The target is the plasmid stabilization protein ParE, from Alphaproteobacteria.

Target sequence: MNVGGFRLSAPAEAELDRILDWSEEQFHAVGRMRYAALLVQAMQDLADDPQREGVGWVRPVKHPVGVYHAWHSRDHVPDPAERVHDPRHAVVFRIAEDGVADILGFVHDHMLRGRALRRIVRGNPFAPH

Starting antibody Fv, numbered sequentially along each chain: VH: QVQLQESGPGLVKPSETLSLTCTVSGFPVNSRHLHWVRQAPGKGLEWLGVISRSGNTKYNTPFTSRLTISVDTSKNQFSLKLSSVTAADTAVYYCARMLQGYFDHWGQGTLVTVSS VL: EIVLTQSPDFQSVTPKEKVTITCRASQSPDELLHWYQQKPDQSPKLLIKHFIDLNSGIPSRFSGSGSGTDFTLTINSLEAEDAATYYCQQSKLTPLTFGQGTKLEIK

Predicted structure:
């Protein structure tokens, strides 16, 4: 059963761990758990509807990628007590030929510039060579 | 090999329900966003609606009260029902598969004529 | 809703000439602007995806360009088989929309 409809690349997993470690340092274990729930919800939402509000498509390299700020999923977390109000990260993704969302990485919204996006996409195992 | 094939009656009486089925092969029907698009004779393409991988639907504004798109995973099919049809609903109806915003595969289309 | 307006509606062209067809969007579709060719009694055929990317199997005489709200399909040296109606389509916002079409005929 594929509940999420997405796959994380190894670089995306590593970046997720770094983001969550930072969230725990700033907001303790509860903050870590809430931010993890939001980022998982965001990946599920964009995988279900890559056309949803908040998805933008850009071309940092030869091939286009989707960028989806987690803010657009903040109220979609099922338990209101577990929601994050001011998330700071966007998900960088593409849709694979089998229809699954390949998650290339995450970028802080202050870093939503061509350089950061190019770094995430170049050499990513889910990106074309 | 990816294929989509529309089927259904070619003639529907006014006020009745137009019902079409798209049979897909080469991929699971619930693995992609699947769309209906129509084209009245001599006219352009008109998007009708979509069913998402998870079964959520969106419909073009003029059709929100009349259109139902559904999926049958056991038969690898998805369907269109358009109620209360008029002559204005006479068109070739296409099913189509989406990848990253574009339609990478289309059915051959089926003409539905709404006539007394 | 993003309205797509194509120009021209109809064009009669000589083989080997360069043909340009434009598509103007009422607001930016980002890169989510695509081009299709449709011959009589056939389903549409994808030519260009994400405004610039040539689809597999499409001859290199076809190309796409554009930015913001203005997009162009170019046929660099027209062949007789290119006589067809051409549509742009956006997928930035639902409802998905198509341009009204551009019909090309050979002189």
């Amino acid at each position: 059963m594929n509940v999420g409809g997405f796959r994380l690349s190894a670089p995306a997993e590593a970046e997720l761990d770094r983001i969550l470690d930072w969230s725990e340092e700033q907001f303790h274990a509860v903050g870590r758990m809430r931010y993890a729930a939001l980022l998982v919800q965001a990946m599920q939402d964009l995988a279900d509807d890559p056309q949803r509000e908040g998805v933008g498509w850009v071309r940092p390299v030869k091939h286009p990628v989707g960028v989806y700020h987690a803010w657009h999923s903040r109220d979609h977390v099922p338990d209101p007590a577990e929601r994050v109000h001011d998330p700071r990260h966007a998900v960088v993704f593409r849709i694979a030929e089998d229809g699954v969302a390949d998650i290339l990485g995450f970028v802080h919204d202050h870093m939503l510039r061509g350089r950061a996006l190019r770094r995430i996409v170049r050499g990513n195992p889910f990106a074309p060579h | 090999q990816v294929q989509l094939q529309e089927s259904g009656p070619g003639l529907v009486k006014p006020s009745e329900t137009l019902s079409l089925t798209c049979t897909v092969s080469g991929f699971p029907v619930n693995s992609r966003h699947l769309h209906w698009v129509r084209q009245a004779p001599g006219k352009g393409l008109e998007w009708l609606g979509v069913i998402s991988r998870s079964g959520n639907t969106k419909y073009n504004t003029p059709f929100t009260s009349r259109l139902t798109i559904s999926v049958d995973t056991s038969k690898n099919q998805f369907s269109l029902k358009l109620s209360s049809v008029t002559a204005a609903d006479t068109a070739v109806y296409y099913c189509a598969r989406m990848l990253q915003g574009y339609f990478d595969h289309w059915g051959q289309g089926t003409l539905v004529t709404v006539s007394s | 809703e993003i309205v797509l307006t194509q120009s021209p509606d109809f064009q009669s062209v000589t083989p080997k000439e360069k043909v340009t067809i434009t598509c103007r969007a009422s607001q930016s579709p980002d890169e989510l602007l695509h081009w299709y060719q449709q011959k009589p009694d056939q389903s549409p055929k994808l030519l260009i995806k994400h405004f610039i990317d040539l689809n597999s199997g499409i001859p290199s005489r076809f190309s796409g360009s554009g930015s913001g709200t203005d997009f162009t399909l170019t046929i660099n040296s027209l062949e007789a088989e290119d006589a067809a109606t051409y549509y742009c389509q956006q997928s930035k916002l639902t409802p998905l929309t198509f341009g009204q079409g551009t019909k090309l005929e050979i002189k």

All structures and binding effects described here are predicted by computation, not measured in a laboratory.

The first step is heavy-chain L99G, in CDR-H3, where Leu99 rests against the target's Ile95. Given this change, the binder is expected to bind better. Gly99 only grazes Ile95, while heavy-chain Asn56 gains packing against the target's Asp48. A smaller, more flexible residue may let the loops settle more comfortably. This variant becomes the current lead.

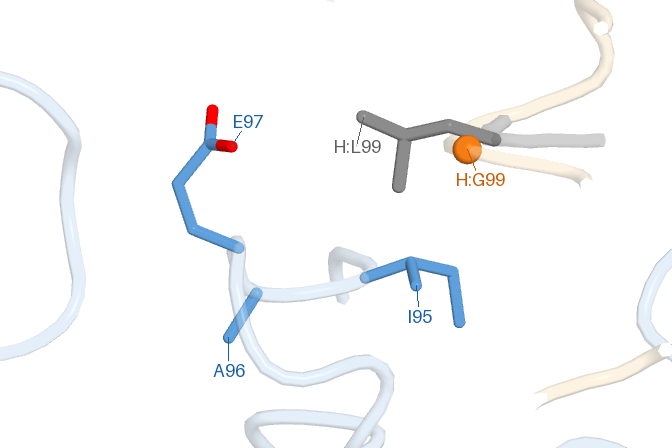
Heavy-chain L99G, with the old side chain gray, the new residue orange, and the target's Ile95, Ala96 and Glu97 blue. In every panel, a dashed line is a polar contact in that particular model; the text counts only contacts that most of the models share.

Next come heavy-chain N56K, K58Y and Q100Y together. In CDR-H2, Asn56 hydrogen-bonds to the target's Asp48 and Lys58 forms a salt bridge with its Asp49. In CDR-H3, Gln100 lies against the target's Trp57 and Ile95, hydrogen-bonding to the latter's backbone. With these changes, predicted affinity falls sharply. No reliable binding position emerges, and this step alone cannot apportion the blame.

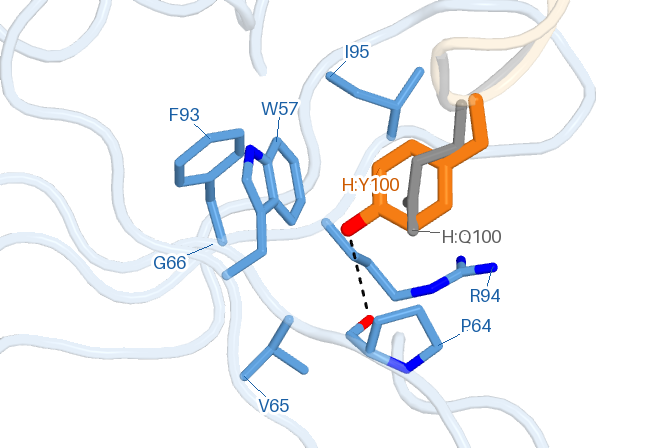
Heavy-chain Q100Y, with the target's Trp57, Pro64, Arg94 and Ile95.

Heavy-chain M98E replaces a CDR-H3 methionine that just brushes the target's Gln51. The change greatly decreases computed affinity, leaving no dependable model of the complex. So faint a contact does not explain the loss; perhaps a charge is poorly tolerated where methionine supports the loop.

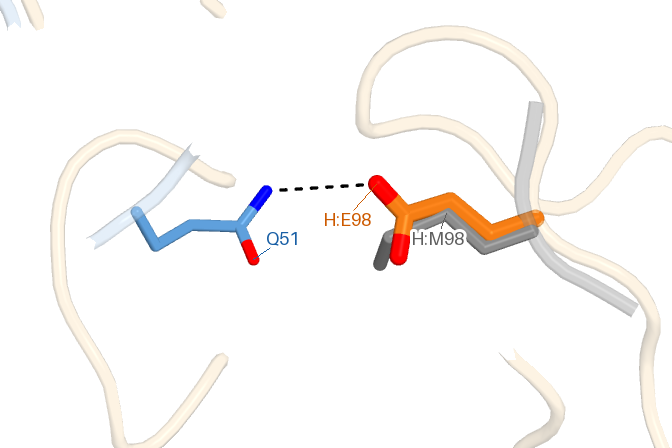
Heavy-chain M98E beside the target's Gln51.

Heavy-chain S54H alters a CDR-H2 serine that hydrogen-bonds to the target's Asp48. In short, predicted binding is much worse. The binder can no longer be placed with confidence. A small hydroxyl suits a close approach to a carboxylate, and the histidine ring is probably too bulky to stand in.

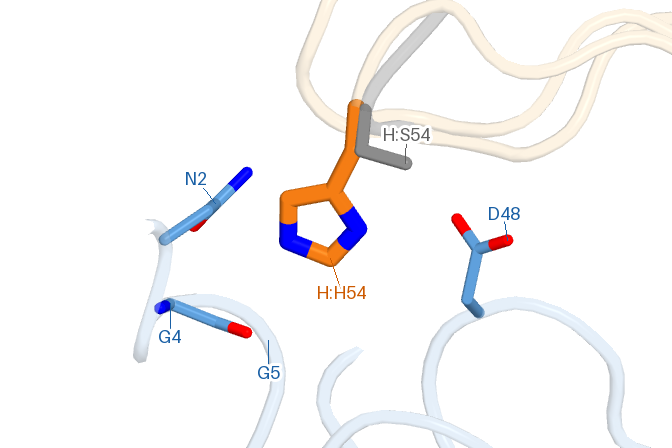
Heavy-chain S54H, with the target's Gly4, Gly5 and Asp48.

Heavy-chain K58Y now comes alone, removing the lysine that lies against the target's Asp49 and pairs with its charge. Our model predicts that binding is greatly diminished, and the docking becomes uncertain. Neutral tyrosine presumably cannot make up for the salt bridge. This change could by itself account for the second step's loss.

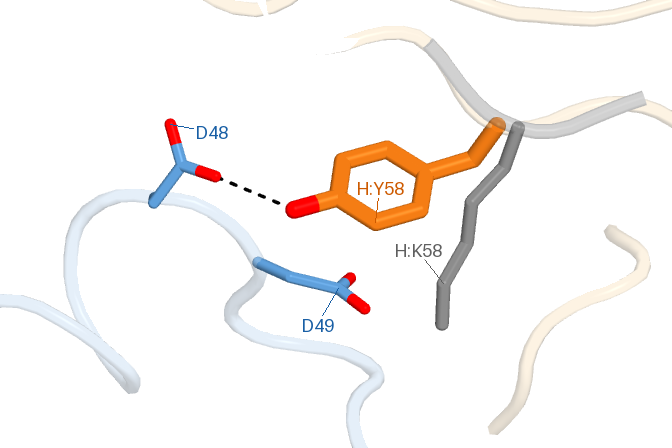
Heavy-chain K58Y near the target's Asp48 and Asp49.

Heavy-chain Q100E puts an acid where Gln100 meets the target's Trp57 and Ile95. Predicted affinity is roughly retained, and the current lead stands. Glu100 keeps the Ile95 packing and forms a salt bridge with the target's Arg94, but gives up Trp57 and the backbone hydrogen bond. Light-chain Lys92 also loses its bond to the target's Val55. Gains and losses may cancel.

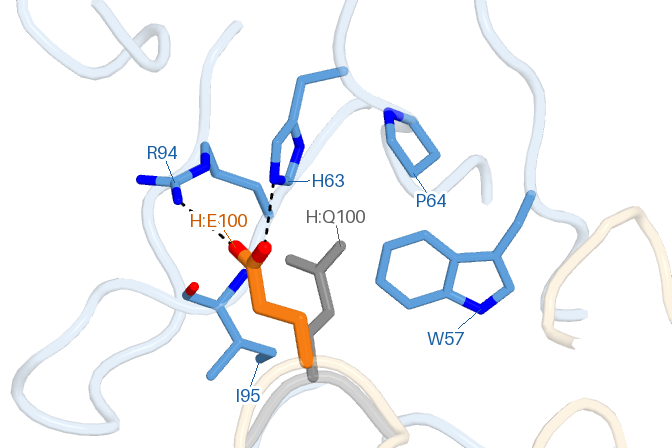
Heavy-chain Q100E, with the target's Trp57, Arg94 and Ile95.

Heavy-chain R53S shortens a CDR-H2 arginine that hydrogen-bonds to the backbone of the target's Gly99 and leans on its Val100. Given serine here, the binder is predicted to bind worse. Ser53 merely skims target residues Asn2 to Gly5, and heavy-chain Gln100 loses its packing against the target's Trp57. Arginine's reach seems to matter.

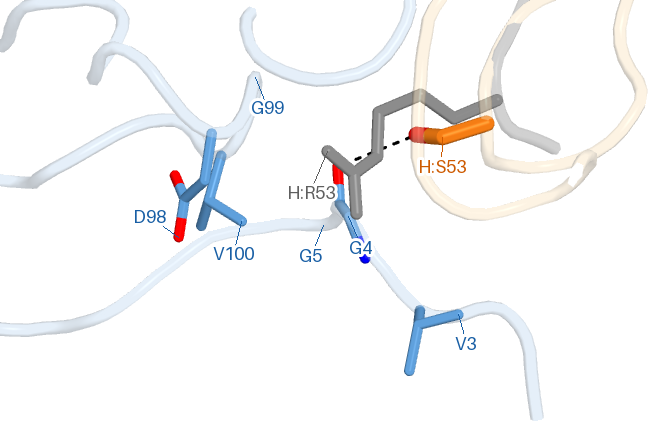
Heavy-chain R53S, with the target's Gly5, Gly99 and Val100.

Light-chain K92N changes the CDR-L3 lysine that hydrogen-bonds to the backbone of the target's Val55. With asparagine, expected affinity drops steeply, and no convincing bound arrangement is found. The hydrogen bond alone is a poor explanation, since it also disappears with heavy-chain Q100E at little net cost.

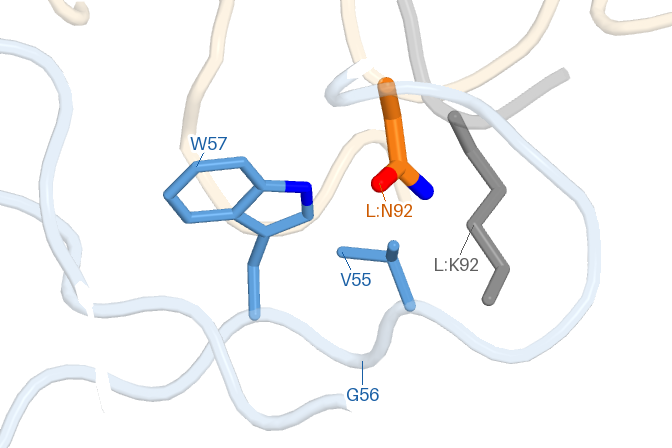
Light-chain K92N beside the target's Val55, Gly56 and Trp57.

Heavy-chain Q100R places a positive charge where glutamine contacts the target's Trp57 and Ile95. The change does not appreciably alter modelled affinity and is not kept. Arg100 holds on to Ile95 and pairs with the target's Glu97, but sits near its like-charged Arg94. With both charges nearby, attraction may be offset by repulsion and by the loss of glutamine's other contacts.

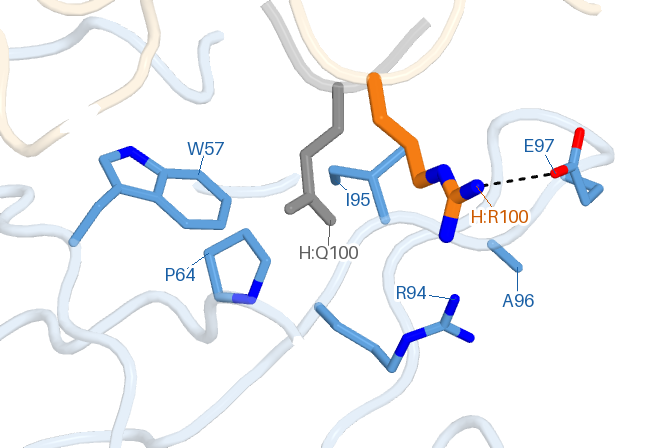
Heavy-chain Q100R, with the target's Arg94, Ile95 and Glu97.

Light-chain L32M swaps a CDR-L1 leucine that sits against the target's Trp57. The short version is that predicted binding is much better. Met32 reaches both Trp57 and the target's Pro64, and light-chain Glu31 now nestles against target residues Trp57, Val58 and Arg59. The flexible, unbranched methionine may let this loop fit more closely. That apparently outweighs the contacts lost by heavy-chain His33, heavy-chain Gln100 and light-chain Lys92 with the target's Pro50, Trp57 and Val55, respectively. The change joins the current lead.

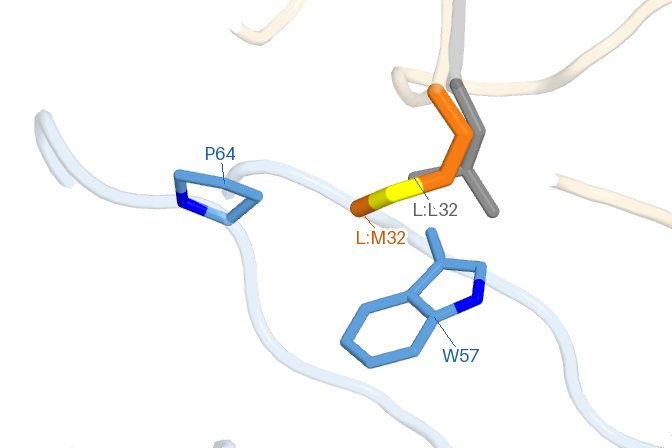
Light-chain L32M, with the target's Trp57 and Pro64.

Heavy-chain P28S is combined with light-chain M32L and L93Q. Pro28, in CDR-H1, has no lasting target contact, Met32 touches the target's Trp57 and Pro64, and Leu93, in CDR-L3, grazes its Gln51. Our model predicts much weaker binding. Ser28 and Gln93 add no contacts, while Leu32 loses Pro64 and light-chain Glu31 loses its packing. Given the previous step, the return to leucine is the likeliest cause.

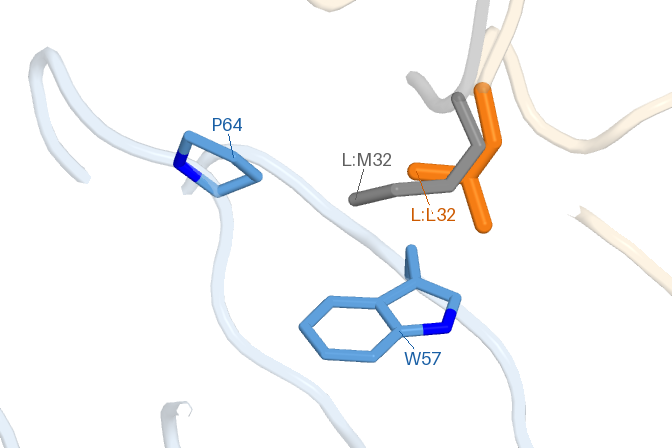
Light-chain M32L, with the target's Trp57 and Pro64.

Heavy-chain Y102F removes a hydroxyl from a CDR-H3 residue that makes no consistent contact with the target. Computed affinity stays near that of the current lead, which keeps its tyrosine. Phe102 is equally uninvolved, suggesting that the hydroxyl contributes little.

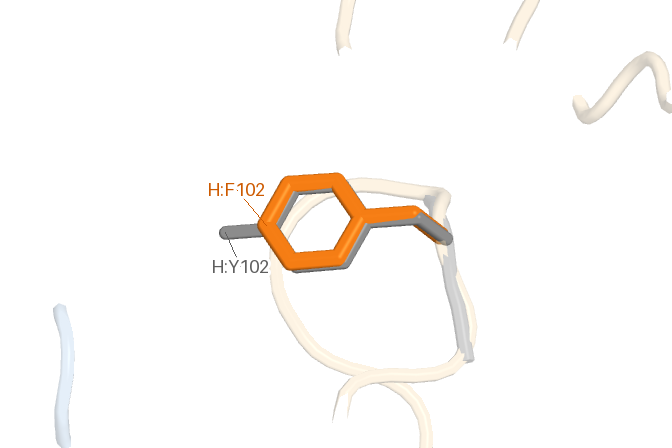
Heavy-chain Y102F, with no target residue near enough to draw.

The next step joins heavy-chain N56T and G99I with light-chain D30Y. Asn56 hydrogen-bonds to the target's Asp48, Gly99 skims its Ile95, and Asp30, in CDR-L1, lies against its Trp57 and bonds to that residue's backbone. Given all three, the binder is expected to bind far worse. It docks differently, with Thr56 disengaged, Ile99 on the target's Pro78, and Tyr30 on its Phe6 and Leu8. The original fit seems disrupted, though no single change can be blamed.

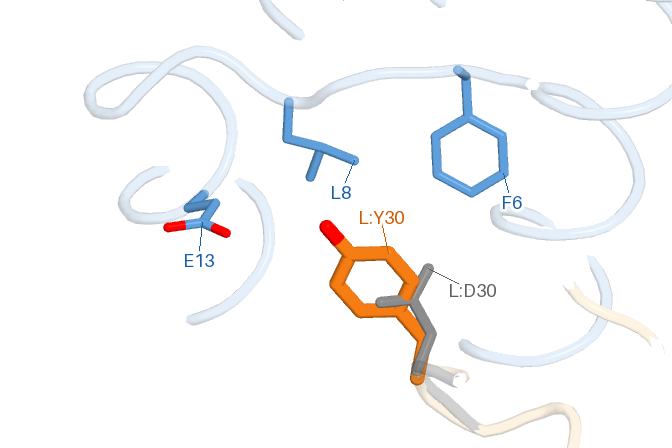
Light-chain D30Y, with the old binder laid onto the new pose, near the target's Phe6, Leu8 and Glu13.

Heavy-chain G99R adds a long, charged side chain where glycine lightly meets the target's Ile95. With it, predicted affinity falls. Arg99 forms a salt bridge with the target's Glu97 but approaches its Arg94. Repulsion may contribute, and since leucine also trails glycine, bulk itself may be unwelcome here.

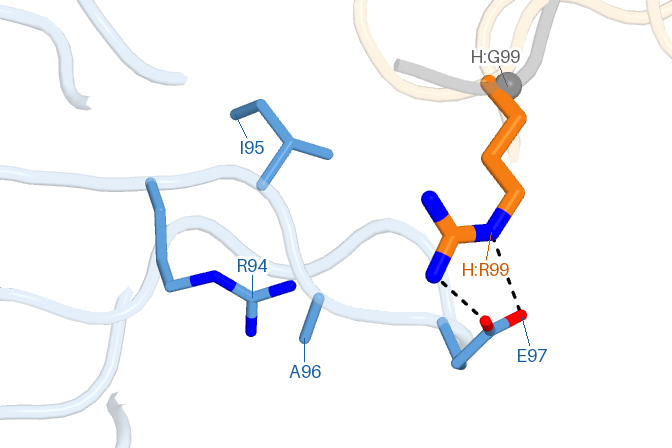
Heavy-chain G99R, with the target's Arg94, Ile95 and Glu97.

Light-chain L93S trims the leucine that brushes the target's Gln51. The change leaves expected affinity about the same and is not carried forward. Ser93 touches Gln51 just as faintly, so this side chain probably matters little. Light-chain Lys92 regains its bond to the target's Val55, without evident benefit.

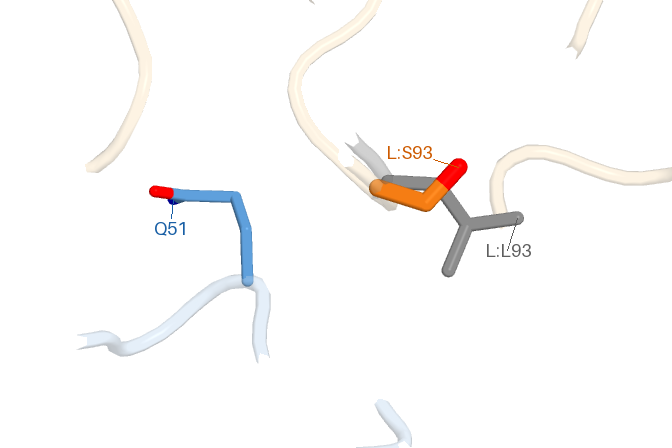
Light-chain L93S beside the target's Gln51.

Heavy-chain S54R comes with light-chain D30L and K92Q. Ser54 hydrogen-bonds to the target's Asp48, Asp30 engages its Trp57, and Lys92 only skirts its Gln51 and Val55 to Trp57. In brief, modelled binding is far worse, and no trustworthy complex results. Positions 54 and 92 have each been sensitive to other substitutions, so several causes are plausible.

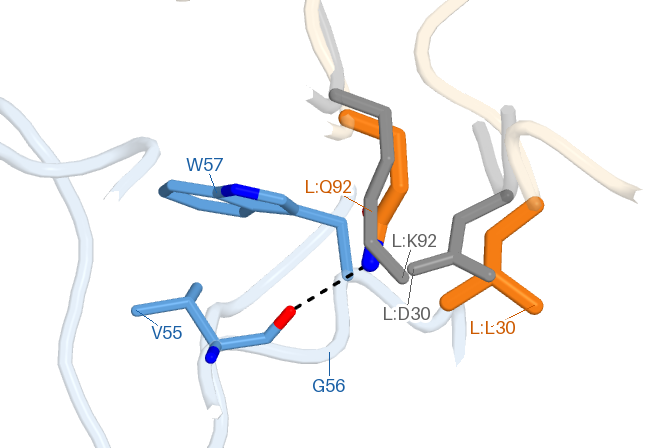
Light-chain K92Q and D30L, with the target's Val55, Gly56 and Trp57.

Light-chain H50Y, F51L and S91G are made together. In CDR-L2, His50 rests on the target's Pro64 and bonds through its own backbone to the target's Arg59, which Phe51 grazes. In CDR-L3, the Ser91 backbone bonds to the target's Gln51. Our model predicts that the trio boosts binding, and all three are kept. Tyr50 and Gly91 preserve the old contacts, while Leu51 makes no steady one. Heavy-chain His33 and Gln100 regain packing against the target's Pro50 and Trp57, respectively. This suggests better overall seating, though no single change can be given the credit.

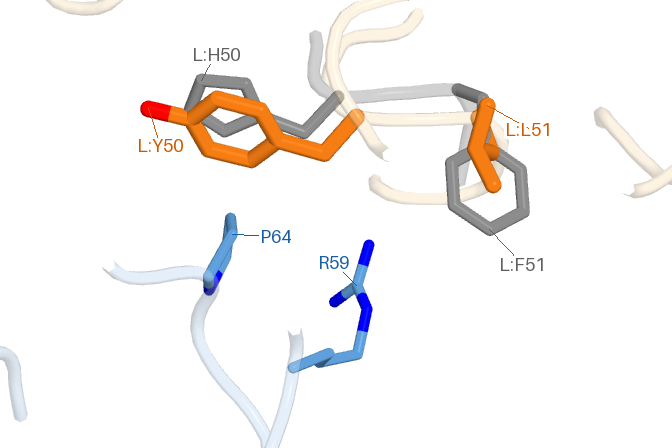
Light-chain H50Y and F51L, with the target's Arg59 and Pro64.

This variant ranks best overall and is predicted to bind far better than the start. It carries heavy-chain L99G and light-chain L32M, H50Y, F51L and S91G.

Its sequence: VH: QVQLQESGPGLVKPSETLSLTCTVSGFPVNSRHLHWVRQAPGKGLEWLGVISRSGNTKYNTPFTSRLTISVDTSKNQFSLKLSSVTAADTAVYYCARMGQGYFDHWGQGTLVTVSS VL: EIVLTQSPDFQSVTPKEKVTITCRASQSPDEMLHWYQQKPDQSPKLLIKYLIDLNSGIPSRFSGSGSGTDFTLTINSLEAEDAATYYCQQGKLTPLTFGQGTKLEIK

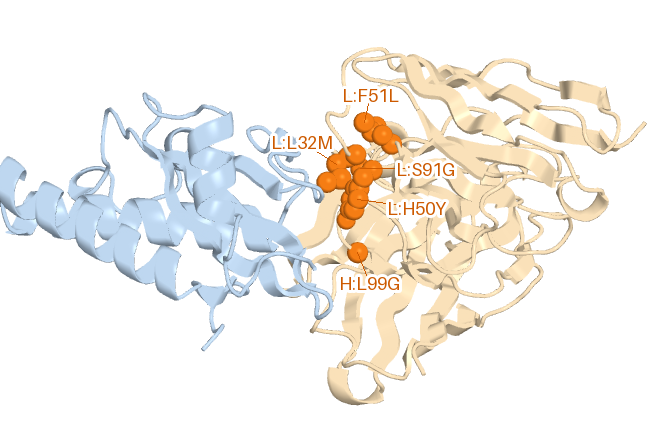
The whole final complex, with the target pale blue, the binder pale orange, and side chains that differ from the start as orange spheres.

Against the target's acidic Asp48 and Asp49, the predictions favor compact hydrogen-bond donors and a positive charge: heavy-chain Ser52, Ser54 and Asn56 around the first, and Lys58 at the second. Heavy-chain His33 packs alongside, while the long heavy-chain Arg32 and Arg53 reach the target's backbone at Glu97 and Gly99. In CDR-H3, glycine is preferred at 99 and methionine over glutamate at 98, while neither charge improves on Gln100.

At the target's Trp57 and Pro64, the predictions favor close packing, above all with flexible methionine at light-chain position 32. Light-chain Asp30 and Tyr50 share this surface, and the acidic light-chain Glu31 and Asp53 pair with the target's Arg59. The predictions argue against adding bulk at heavy-chain 54 or 99, shortening heavy-chain Arg53, or giving up the lysines at heavy-chain 58 and light-chain 92.